# Side-chain replacements in an antibody Fv against a response regulatory domain

The target was a response regulatory domain-containing protein from Gammaproteobacteria: MTAYREVPWRLVFVSAVERKKFNVLIADDNQSDVFIITRGLAQFDAQCNVFDVQDGESLLTALGIDPVSGRPIAPQPIIPRPDLILIDLFMPKLYGLQALKMIKRDRRYQRTPCLLMSHSLSEHDRRQAGVIGACGILHKTDNPSNFRAAIRDLETVLSGGAKPRQTEPGDSRILR

The starting Fv, with heavy (H:) and light (L:) chains each numbered sequentially and target residues left unprefixed, was: VH: QVQLVESGGGVVQPGGSLRLSCAASGFDSDDFREHWVRQVPGKGLEWVAIILSMIVFPYYADSVQGRFTISRDNSKKTLFLRMNSLRAEDTAVYYCAKEDDDEDPLAYWGQGTLVTVSS VL: DIQMTQSPSTLSASVGDRVTITCRASQGIYRRLAWYQQKPGKAPKLLIYKASNQASGVPSRFSGSGSGTEFTLTITSLQPEDFATYYCQQGIILFTFGQGTKVEIK

Backbone model:
């Protein structure tokens, strides 16, 4: 009965600012990407605690979701409840779209902002992300302008509290 | 060099609908954090809505949530505000505004377009 | 919601005067505050962002200060073209404007 406390997650960053803290969970096995995103979040005024998991199974387990069944393991997540979840599309053990689908079926996270991250994304994956309920896709890019724009948007999402939009048949959320 | 030009304002009855447009020119980037801000004649500024640059999720002022929809046609570099279930208190000059890529809030403004909701 | 309260609502001053406009936030907003100038019949113009940074092309007589809940805009030598209404705006929880301060030149 100790499996929940043994999930390989870590606290990457804690802001020293004393205001409302935002909990950001990053699911990405690439440490360079986690570092870059964490540094970007540290530059805006709002407080962020950043948590990292390195595969899709660890992501779901940290959220208190059984990676096999998608059913709740525990009434509370193992980490502090996230205000924003960033999910790399290609992770070990479970694809990001599959993990996202399981998260969005859980009532605890239906209104939690979830963003997919990828270096490249097919049109099919863009449409599926929108249908499932991702509030956006962040392109992992070397372009500094796109990275700064992404960080400004993340700040707005955290400050404003994004809401999932109802998806209609034939409706898709085409990301920029 | 850069310009924002609003259009689509006019007179409409309560409960009616209207779509505003904002054409952007002279900007080099596809990354647009764009806003609608309104002003009742003789009164102050009221923020209405934002569309983000990298994330599809728009945000609205409480006063318009569920009635107004902000959207964008990237190929035409045109911002839209579709206004449904209009009320007398929606009467205002509507401005589009754009943030600067250098983190300047609302650095660029259009000239405004007047919407009048009256019976 | 974060309320932004400006004072005074109206002030009268002479050319050359130093004027100060204050803006109070109902809760802390760090330095996430901007100031705008609006002349009759025109769109607003950004003057100050992040509480104290001048926007491009803004005369040096305009300065901003403050953090947390109290902010000021100062004009150190009022010019005839500074007749306008001034608005503060917070950007930490969405966006809220103050009610405005009208500066009248005697």
């Amino acid at each position: 009965m100790t499996a929940y406390r043994e999930v390989p997650w870590r606290l990457v960053f804690v802001s020293a600012v004393e205001r409302k803290k935002f909990n950001v969970l990053i699911a990405d096995d690439n440490q360079s990407d986690v570092f870059i995103i964490t540094r970007g979040l540290a530059q805006f005024d709002a407080q962020c605690n950043v948590f990292d998991v390195q595969d899709g199974e660890s992501l779901l387990t940290a959220l208190g979701i059984d990676p096999v069944s998608g059913r709740p393991i525990a009434p509370q997540p193992i980490i502090p409840r996230p205000d924003l979840i960033l999910i790399d599309l290609f992770m070990p053990k479970l694809y990001g779209l599959q993990a996202l689908k399981m998260i969005k079926r859980d009532r605890r996270y239906q209104r939690t902002p979830c963003l997919l991250m990828s270096h490249s994304l097919s049109e099919h994956d863009r449409r599926q992300a929108g249908v499932i309920g991702a509030c956006g896709i962040l392109h992992k890019t070397d372009n500094p302008s796109n990275f700064r724009a992404a960080i400004r948007d993340l700040e707005t999402v955290l400050s404003g509290g994004a809401k999932p939009r109802q998806t209609e048949p034939g409706d898709s959320r085409i990301l920029r | 060099q850069v310009q924002l030009v609003e259009s689509g304002g006019g007179v409409v009855q309560p409960g009616g609908s209207l779509r505003l447009s904002c054409a952007a020119s002279g900007f080099d980037s596809d990354d647009f954090r764009e806003h609608w801000v309104r002003q009742v004649p003789g009164k102050g500024l009221e923020w209405v809505a934002i569309i983000l640059s990298m994330i599809v999720f728009p945000y609205y002022a409480d006063s318009v949530q569920g009635r107004f929809t902000i959207s964008r046609d990237n190929s035409k570099k045109t911002l839209f505000l579709r206004m449904n279930s209009l009320r007398a208190e929606d009467t205002a000059v509507y401005y589009c505004a754009k943030e600067d890529d250098d983190e300047d809030p609302l650095a660029y403004w259009g000239q405004g377009t007047l919407v009048t909701v009256s019976s | 919601d974060i309320q932004m309260t400006q004072s005074p609502s109206t002030l009268s001053a002479s050319v050359g005067d130093r004027v100060t406009i204050t803006c109070r936030a109902s809760q802390g907003i760090y330095r996430r505050l901007a100031w705008y100038q609006q002349k009759p019949g025109k769109a607003p113009k950004l003057l100050i962002y992040k509480a104290s940074n001048q926007a491009s092309g803004v005369p040096s007589r305009f300065s901003g200060s403050g953090s947390g809940t109290e902010f000021t805009l100062t004009i150190t030598s009022l010019q005839p073209e500074d007749f306008a209404t001034y608005y503060c705006q917070q950007g930490i929880i969405l966006f809220t404007f103050g009610q405005g301060t009208k500066v009248e030149i005697k």

Every structure and binding outcome described here was computed rather than measured.

## Candidate 1

With H:L52Y and L:R32K, the Fv was predicted to bind far more weakly than the parent sequence, initially the starting design. H:L52 in CDR-H2 had packed against helix residues D153 and T156, and L:R32 in CDR-L1 had formed a salt bridge with E155. No reliable pose emerged, so tyrosine's bulk and lysine's shorter reach were only possible causes.

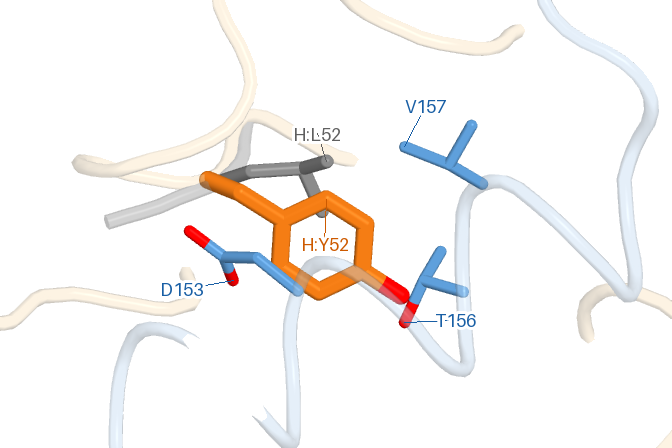
H:L52Y is overlaid on the earlier pose near D153, T156 and V157, with the old side chain gray, the new one orange and target residues blue. Throughout, dashed lines are the polar contacts of just the one model drawn; only those that persist from model to model count as bonds in the text.

## Candidate 2

H:I55V and H:P58D, both in CDR-H2, were expected to raise affinity greatly. The smaller valine kept contact with L115 and D153 but gave up L154 and V157. Aspartate formed a salt bridge with R173, where proline had made no lasting contact. The charge pair may have driven the gain, although neither replacement was tested alone. This became the parent sequence.

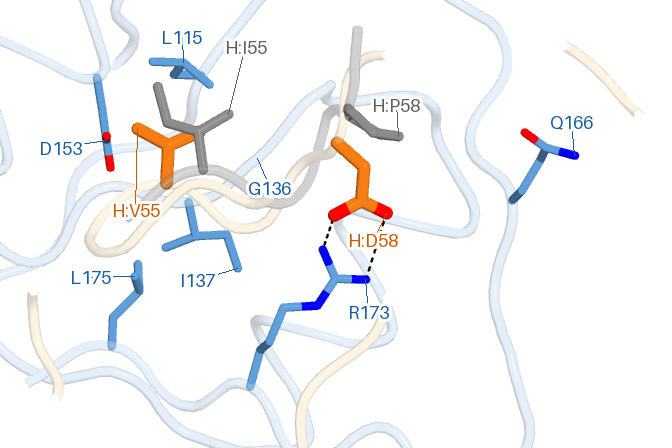
H:I55V and H:P58D are shown with L115, D153 and R173.

## Candidate 3

When it came to H:D31Y and H:D104W, predicted binding stayed about where it was. Position 31 in CDR-H1 traded a salt bridge with R176 for packing on A149, perhaps an even exchange. In CDR-H3, tryptophan only grazed R152, as aspartate had.

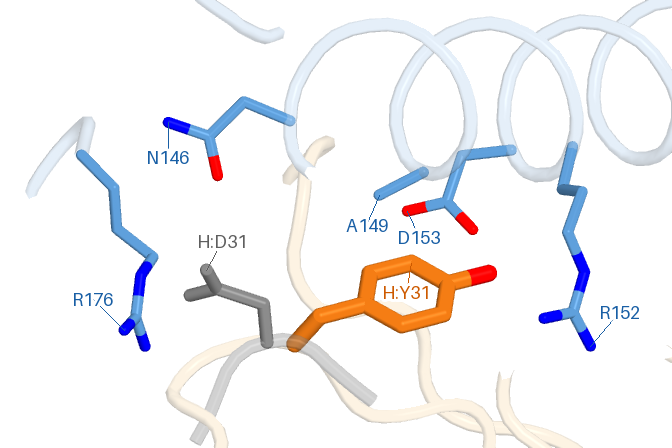
H:D31Y is shown with N146, A149 and R176.

## Candidate 4

For predicted binding, H:V56Y with H:Y59R was very harmful. Position 56 exchanged packing on R173 and L175 for contact with I174 and backbone hydrogen bonds to G136 and R165. Arginine at 59 lost tyrosine's packing on T156 and brought a positive charge near K163, so repulsion may have contributed.

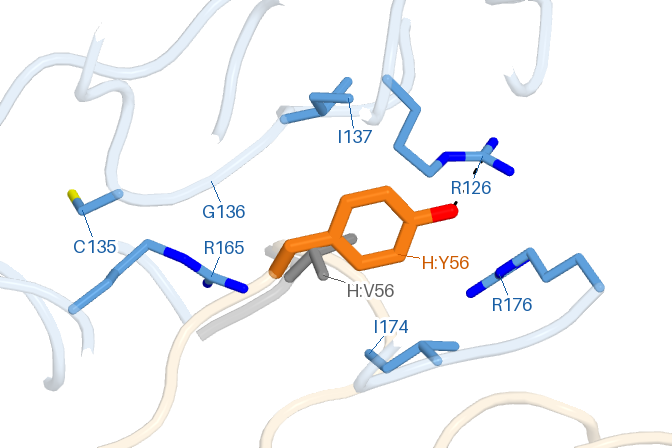
H:V56Y is shown with G136, R165 and I174.

## Candidate 5

Binding was modelled for H:D58Y and H:E99W, which hurt it severely. Aromatic rings displaced two acids that had formed salt bridges, H:D58 with R173 and H:E99 in CDR-H3 with R152. Either loss could have mattered, but the complex could not be modelled with confidence.

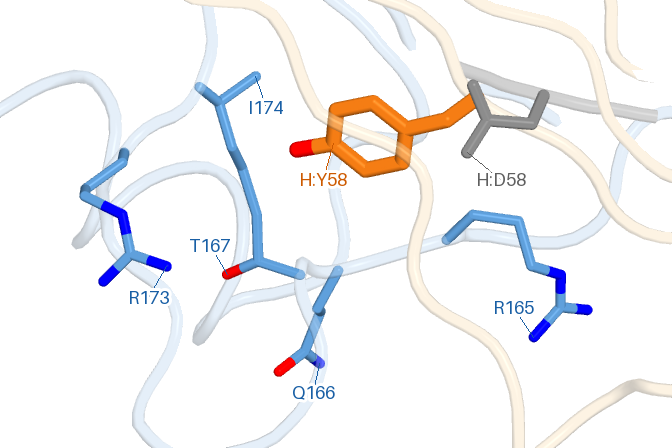
H:D58Y is shown with R165, Q166 and R173.

## Candidate 6

The H:D31N and L:Y30N variant was predicted to bind more tightly than the parent sequence. H:N31 gave up the R176 salt bridge but packed on A149 and hydrogen-bonded to N146. Tyrosine had also reached A149, so the amide's hydrogen bond was a plausible advantage. L:N30 in CDR-L1 retained contact with D45. Both replacements were carried forward.

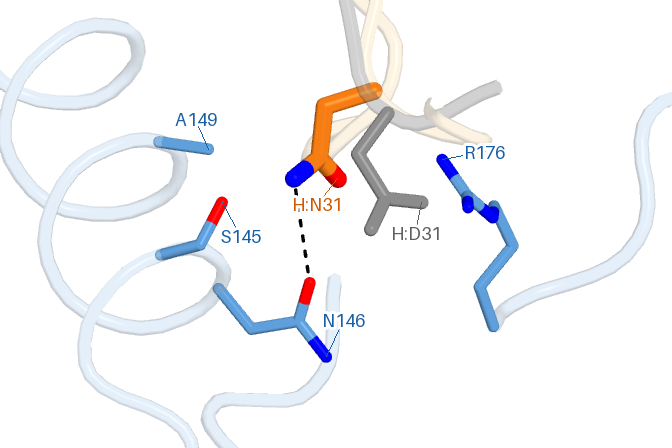
H:D31N is shown with N146, A149 and R176.

## Candidate 7

H:R33S and H:Y59I were expected to lower affinity. H:R33 in CDR-H1 had formed a salt bridge with D153 and hydrogen bonds to T156 and the R152 backbone, whereas serine managed only a hydrogen bond to D153. Isoleucine at 59 kept T156 and reached P164 but lost V157 and G160. Both shorter side chains seemed to cover the helix less well.

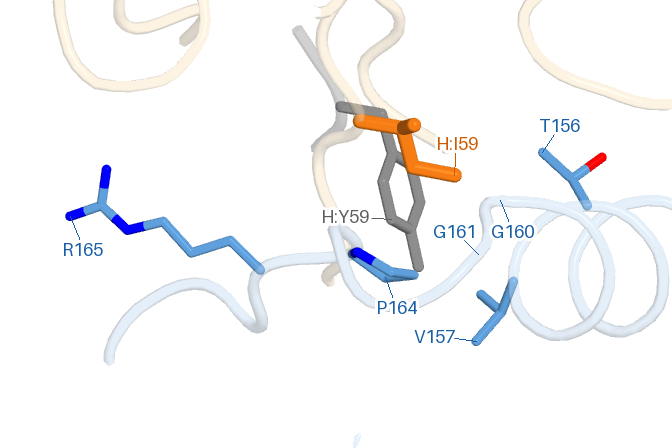
H:Y59I is shown with T156, V157, G160 and P164.

## Candidate 8

With H:L52E and H:V56E, predicted binding became much worse, and no dependable pose was found. Leucine had rested against D153 and T156, while valine had packed on C135 and paired with its backbone. A glutamate at 52 might have been repelled by the acidic D153.

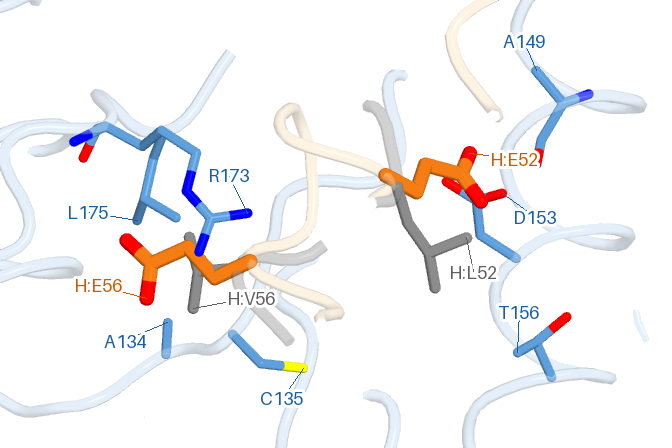
H:V56E and H:L52E are overlaid on the earlier pose near C135, D153 and T156.

## Candidate 9

For predicted binding, H:V55I with H:D58T was very damaging. H:V55 had packed on C135 and V157, and H:D58 had paired with R173, but the variant's placement was too uncertain to assign contacts. The starting design had accommodated isoleucine at 55, which made the lost charge a reasonable but unproven suspect.

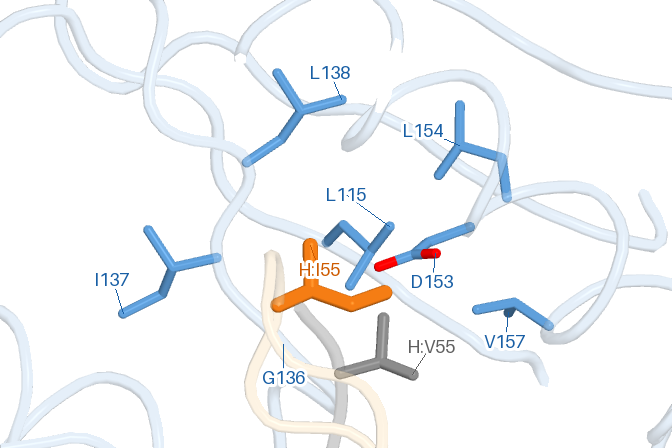
H:V55I is shown with L115, D153, L154 and V157.

## Candidate 10

Binding was computed for H:R33Q and L:G28R, which weakened it sharply. Glutamine hydrogen-bonded to D153 and T156 but lost the salt bridge and the contacts with R152. In CDR-L1, the new arginine sat near the like-charged R19, which glycine had only brushed. The pose shifted, and both changes in charge looked unfavorable.

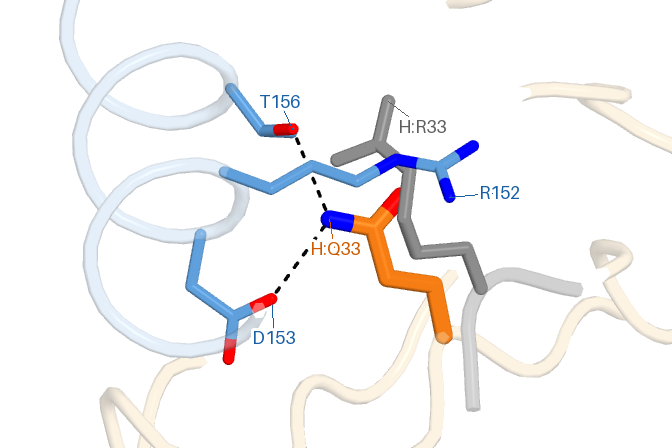
H:R33Q is shown with R152, D153 and T156.

## Candidate 11

The H:F32L and H:Y59A variant was predicted to bind more weakly than the parent sequence. Position 32 made no persistent target contact with either side chain. Alanine at 59 lost all of tyrosine's packing on T156, V157 and G160, the likelier cause, although an indirect effect on CDR-H1 remained possible.

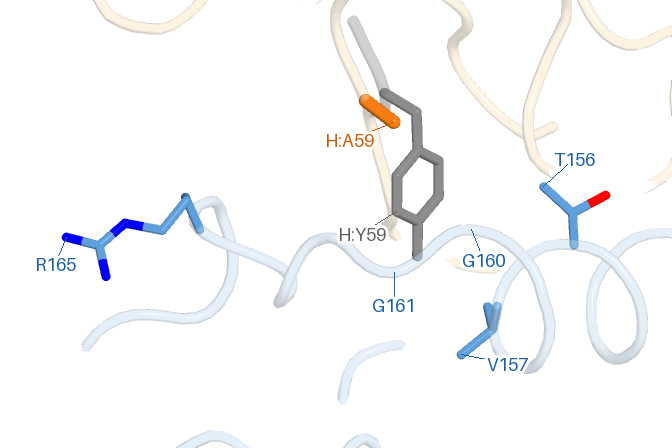
H:Y59A is shown with T156, V157 and G160.

## Candidate 12

H:S53G and L:L94F were expected to leave affinity essentially intact. Position 53 hydrogen-bonded to D153 through its backbone, which glycine could do equally well. In CDR-L3, phenylalanine lost leucine's packing on G160 and only skimmed K163, but neighboring L:I93 took up the G160 contact, perhaps compensating.

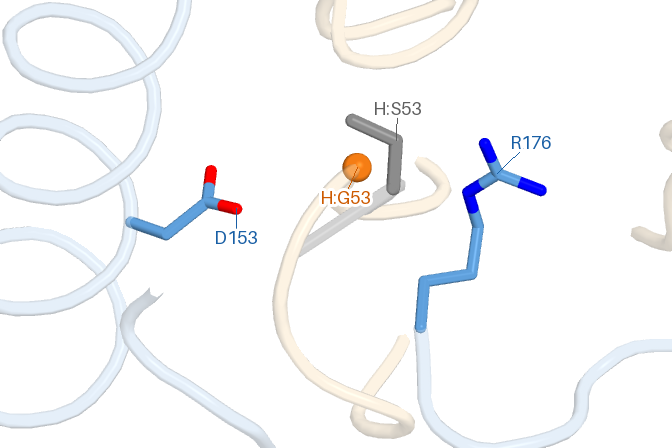
H:S53G is shown with D153 and R176.

## Candidate 13

When it came to H:V56E and H:E103L, predicted binding hardly changed. The pose shifted, moving the backbone pairing of position 56 from C135 to I137, and glutamate formed a salt bridge with R126 and a hydrogen bond with H139. H:L103 in CDR-H3 packed on R152, which glutamate had scarcely reached. The tolerance of H:V56E here pointed toward H:L52E as the problem in candidate 8.

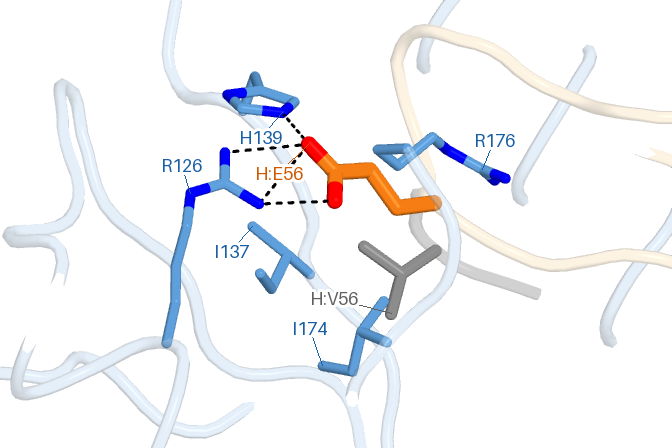
H:V56E is shown with R126, I137 and H139, with the old binder overlaid on the new pose.

## Candidate 14

For predicted binding, H:Y59F with H:E99A was harmful. Phenylalanine preserved packing on T156, V157 and G160, whereas alanine lost the salt bridge with R152. H:R33 also lost its hydrogen bond to the R152 backbone. This suggested that the acid mattered, without excluding a role for tyrosine's hydroxyl.

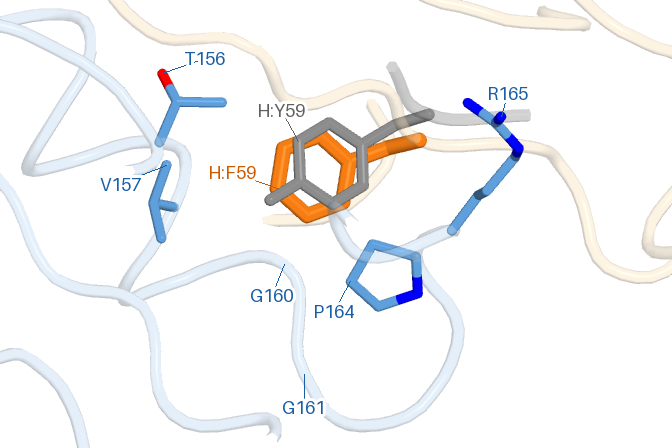
H:Y59F is shown with T156, V157 and G160.

## Candidate 15

Binding was modelled for H:L52T and L:I93P, which neither clearly helped nor hurt it. Threonine kept contact with D153 but lost T156, while proline in CDR-L3 packed on S159, which isoleucine had only grazed. A shift in pose brought H:M54 against H139 and T141, possibly offsetting the lost packing.

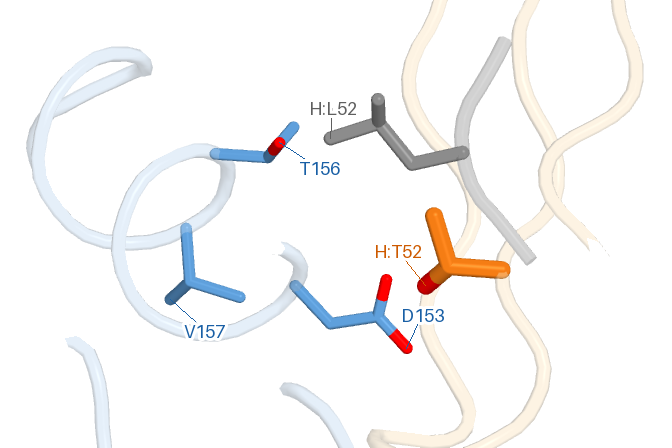
H:L52T is shown with D153, T156 and V157.

## Candidate 16

The H:L52M and H:D102E variant was predicted to bind more tightly than the parent sequence. Methionine kept both D153 and T156 and added a backbone hydrogen bond to R176. Neither acid at 102 in CDR-H3 made steady target contact. H:M54 again moved against H139 and T141, a shift that had not sufficed in earlier candidates. Flexible methionine may have allowed it without sacrificing T156. This became the parent sequence.

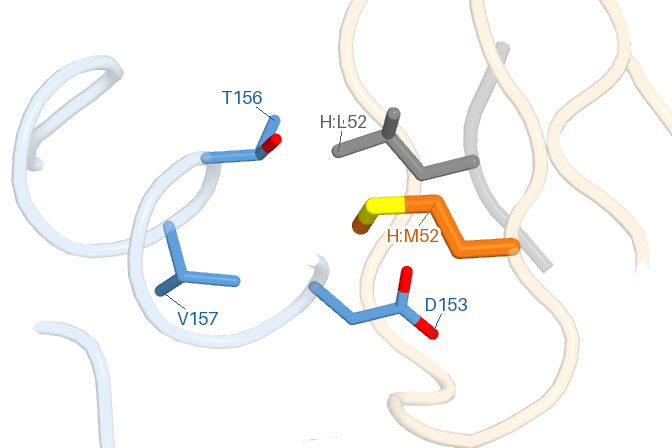
H:L52M is shown with D153, T156 and V157.

## Candidate 17

H:V56I and H:E99D were expected to lower affinity. Isoleucine kept the backbone pairing with I137 but exchanged packing on L175 and R176 for H139, while H:F57 lost A134. The shorter aspartate still formed a salt bridge with R152. These modest differences did not clearly explain the decline.

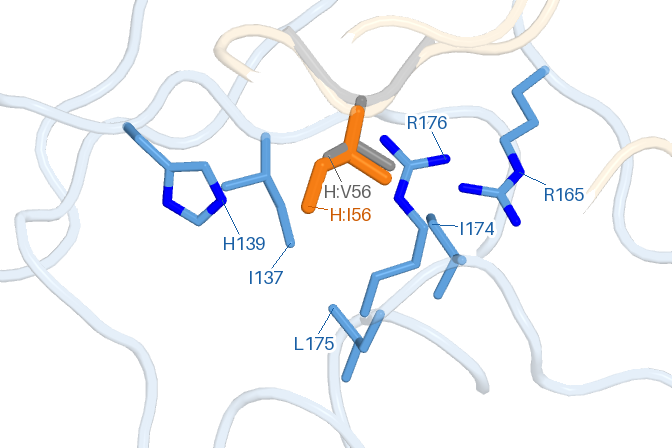
H:V56I is shown with I137, H139, L175 and R176.

## The final design

Candidate 16 was the best overall and was predicted to bind far better than the starting Fv, with a confidently modelled interface. It carried H:D31N, H:L52M, H:I55V, H:P58D, H:D102E and L:Y30N.

Its sequence was: VH: QVQLVESGGGVVQPGGSLRLSCAASGFDSDNFREHWVRQVPGKGLEWVAIIMSMVVFDYYADSVQGRFTISRDNSKKTLFLRMNSLRAEDTAVYYCAKEDDEEDPLAYWGQGTLVTVSS VL: DIQMTQSPSTLSASVGDRVTITCRASQGINRRLAWYQQKPGKAPKLLIYKASNQASGVPSRFSGSGSGTEFTLTITSLQPEDFATYYCQQGIILFTFGQGTKVEIK

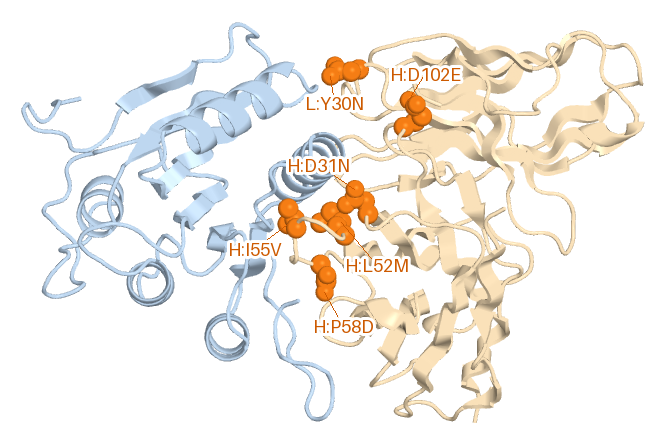
The final complex is shown with the target pale blue, the binder pale orange and side chains that differ from the start as orange spheres.

## What the predictions favored

CDR-H2 carried much of the interface. The predictions favored flexible, nonpolar methionine at H:52 against D153 and T156, and compact valines at H:55 and H:56. H:M54 and H:V56 paired their backbones with the target strand at H139 and I137. H:F57, never varied, covered the hydrophobic patch around L115 and V157, while tyrosine at H:59 lay across T156, V157 and G160.

Around this core, they favored complementary polar groups: arginine at H:33 for D153, glutamate at H:99 for R152, and asparagine at H:31 for N146. L:R32 paired with D45 and E155, and L:N30 hydrogen-bonded to D45. Aspartate was also preferred at H:58, although its R173 salt bridge did not persist in the final model.

Every candidate that replaced H:R33, H:D58, H:Y59 or H:E99 was predicted to bind worse. The predictions also argued against tyrosine or glutamate at H:52, and against positive charges near K163 or R19. Because replacements always came in pairs, each single-position preference remained an inference.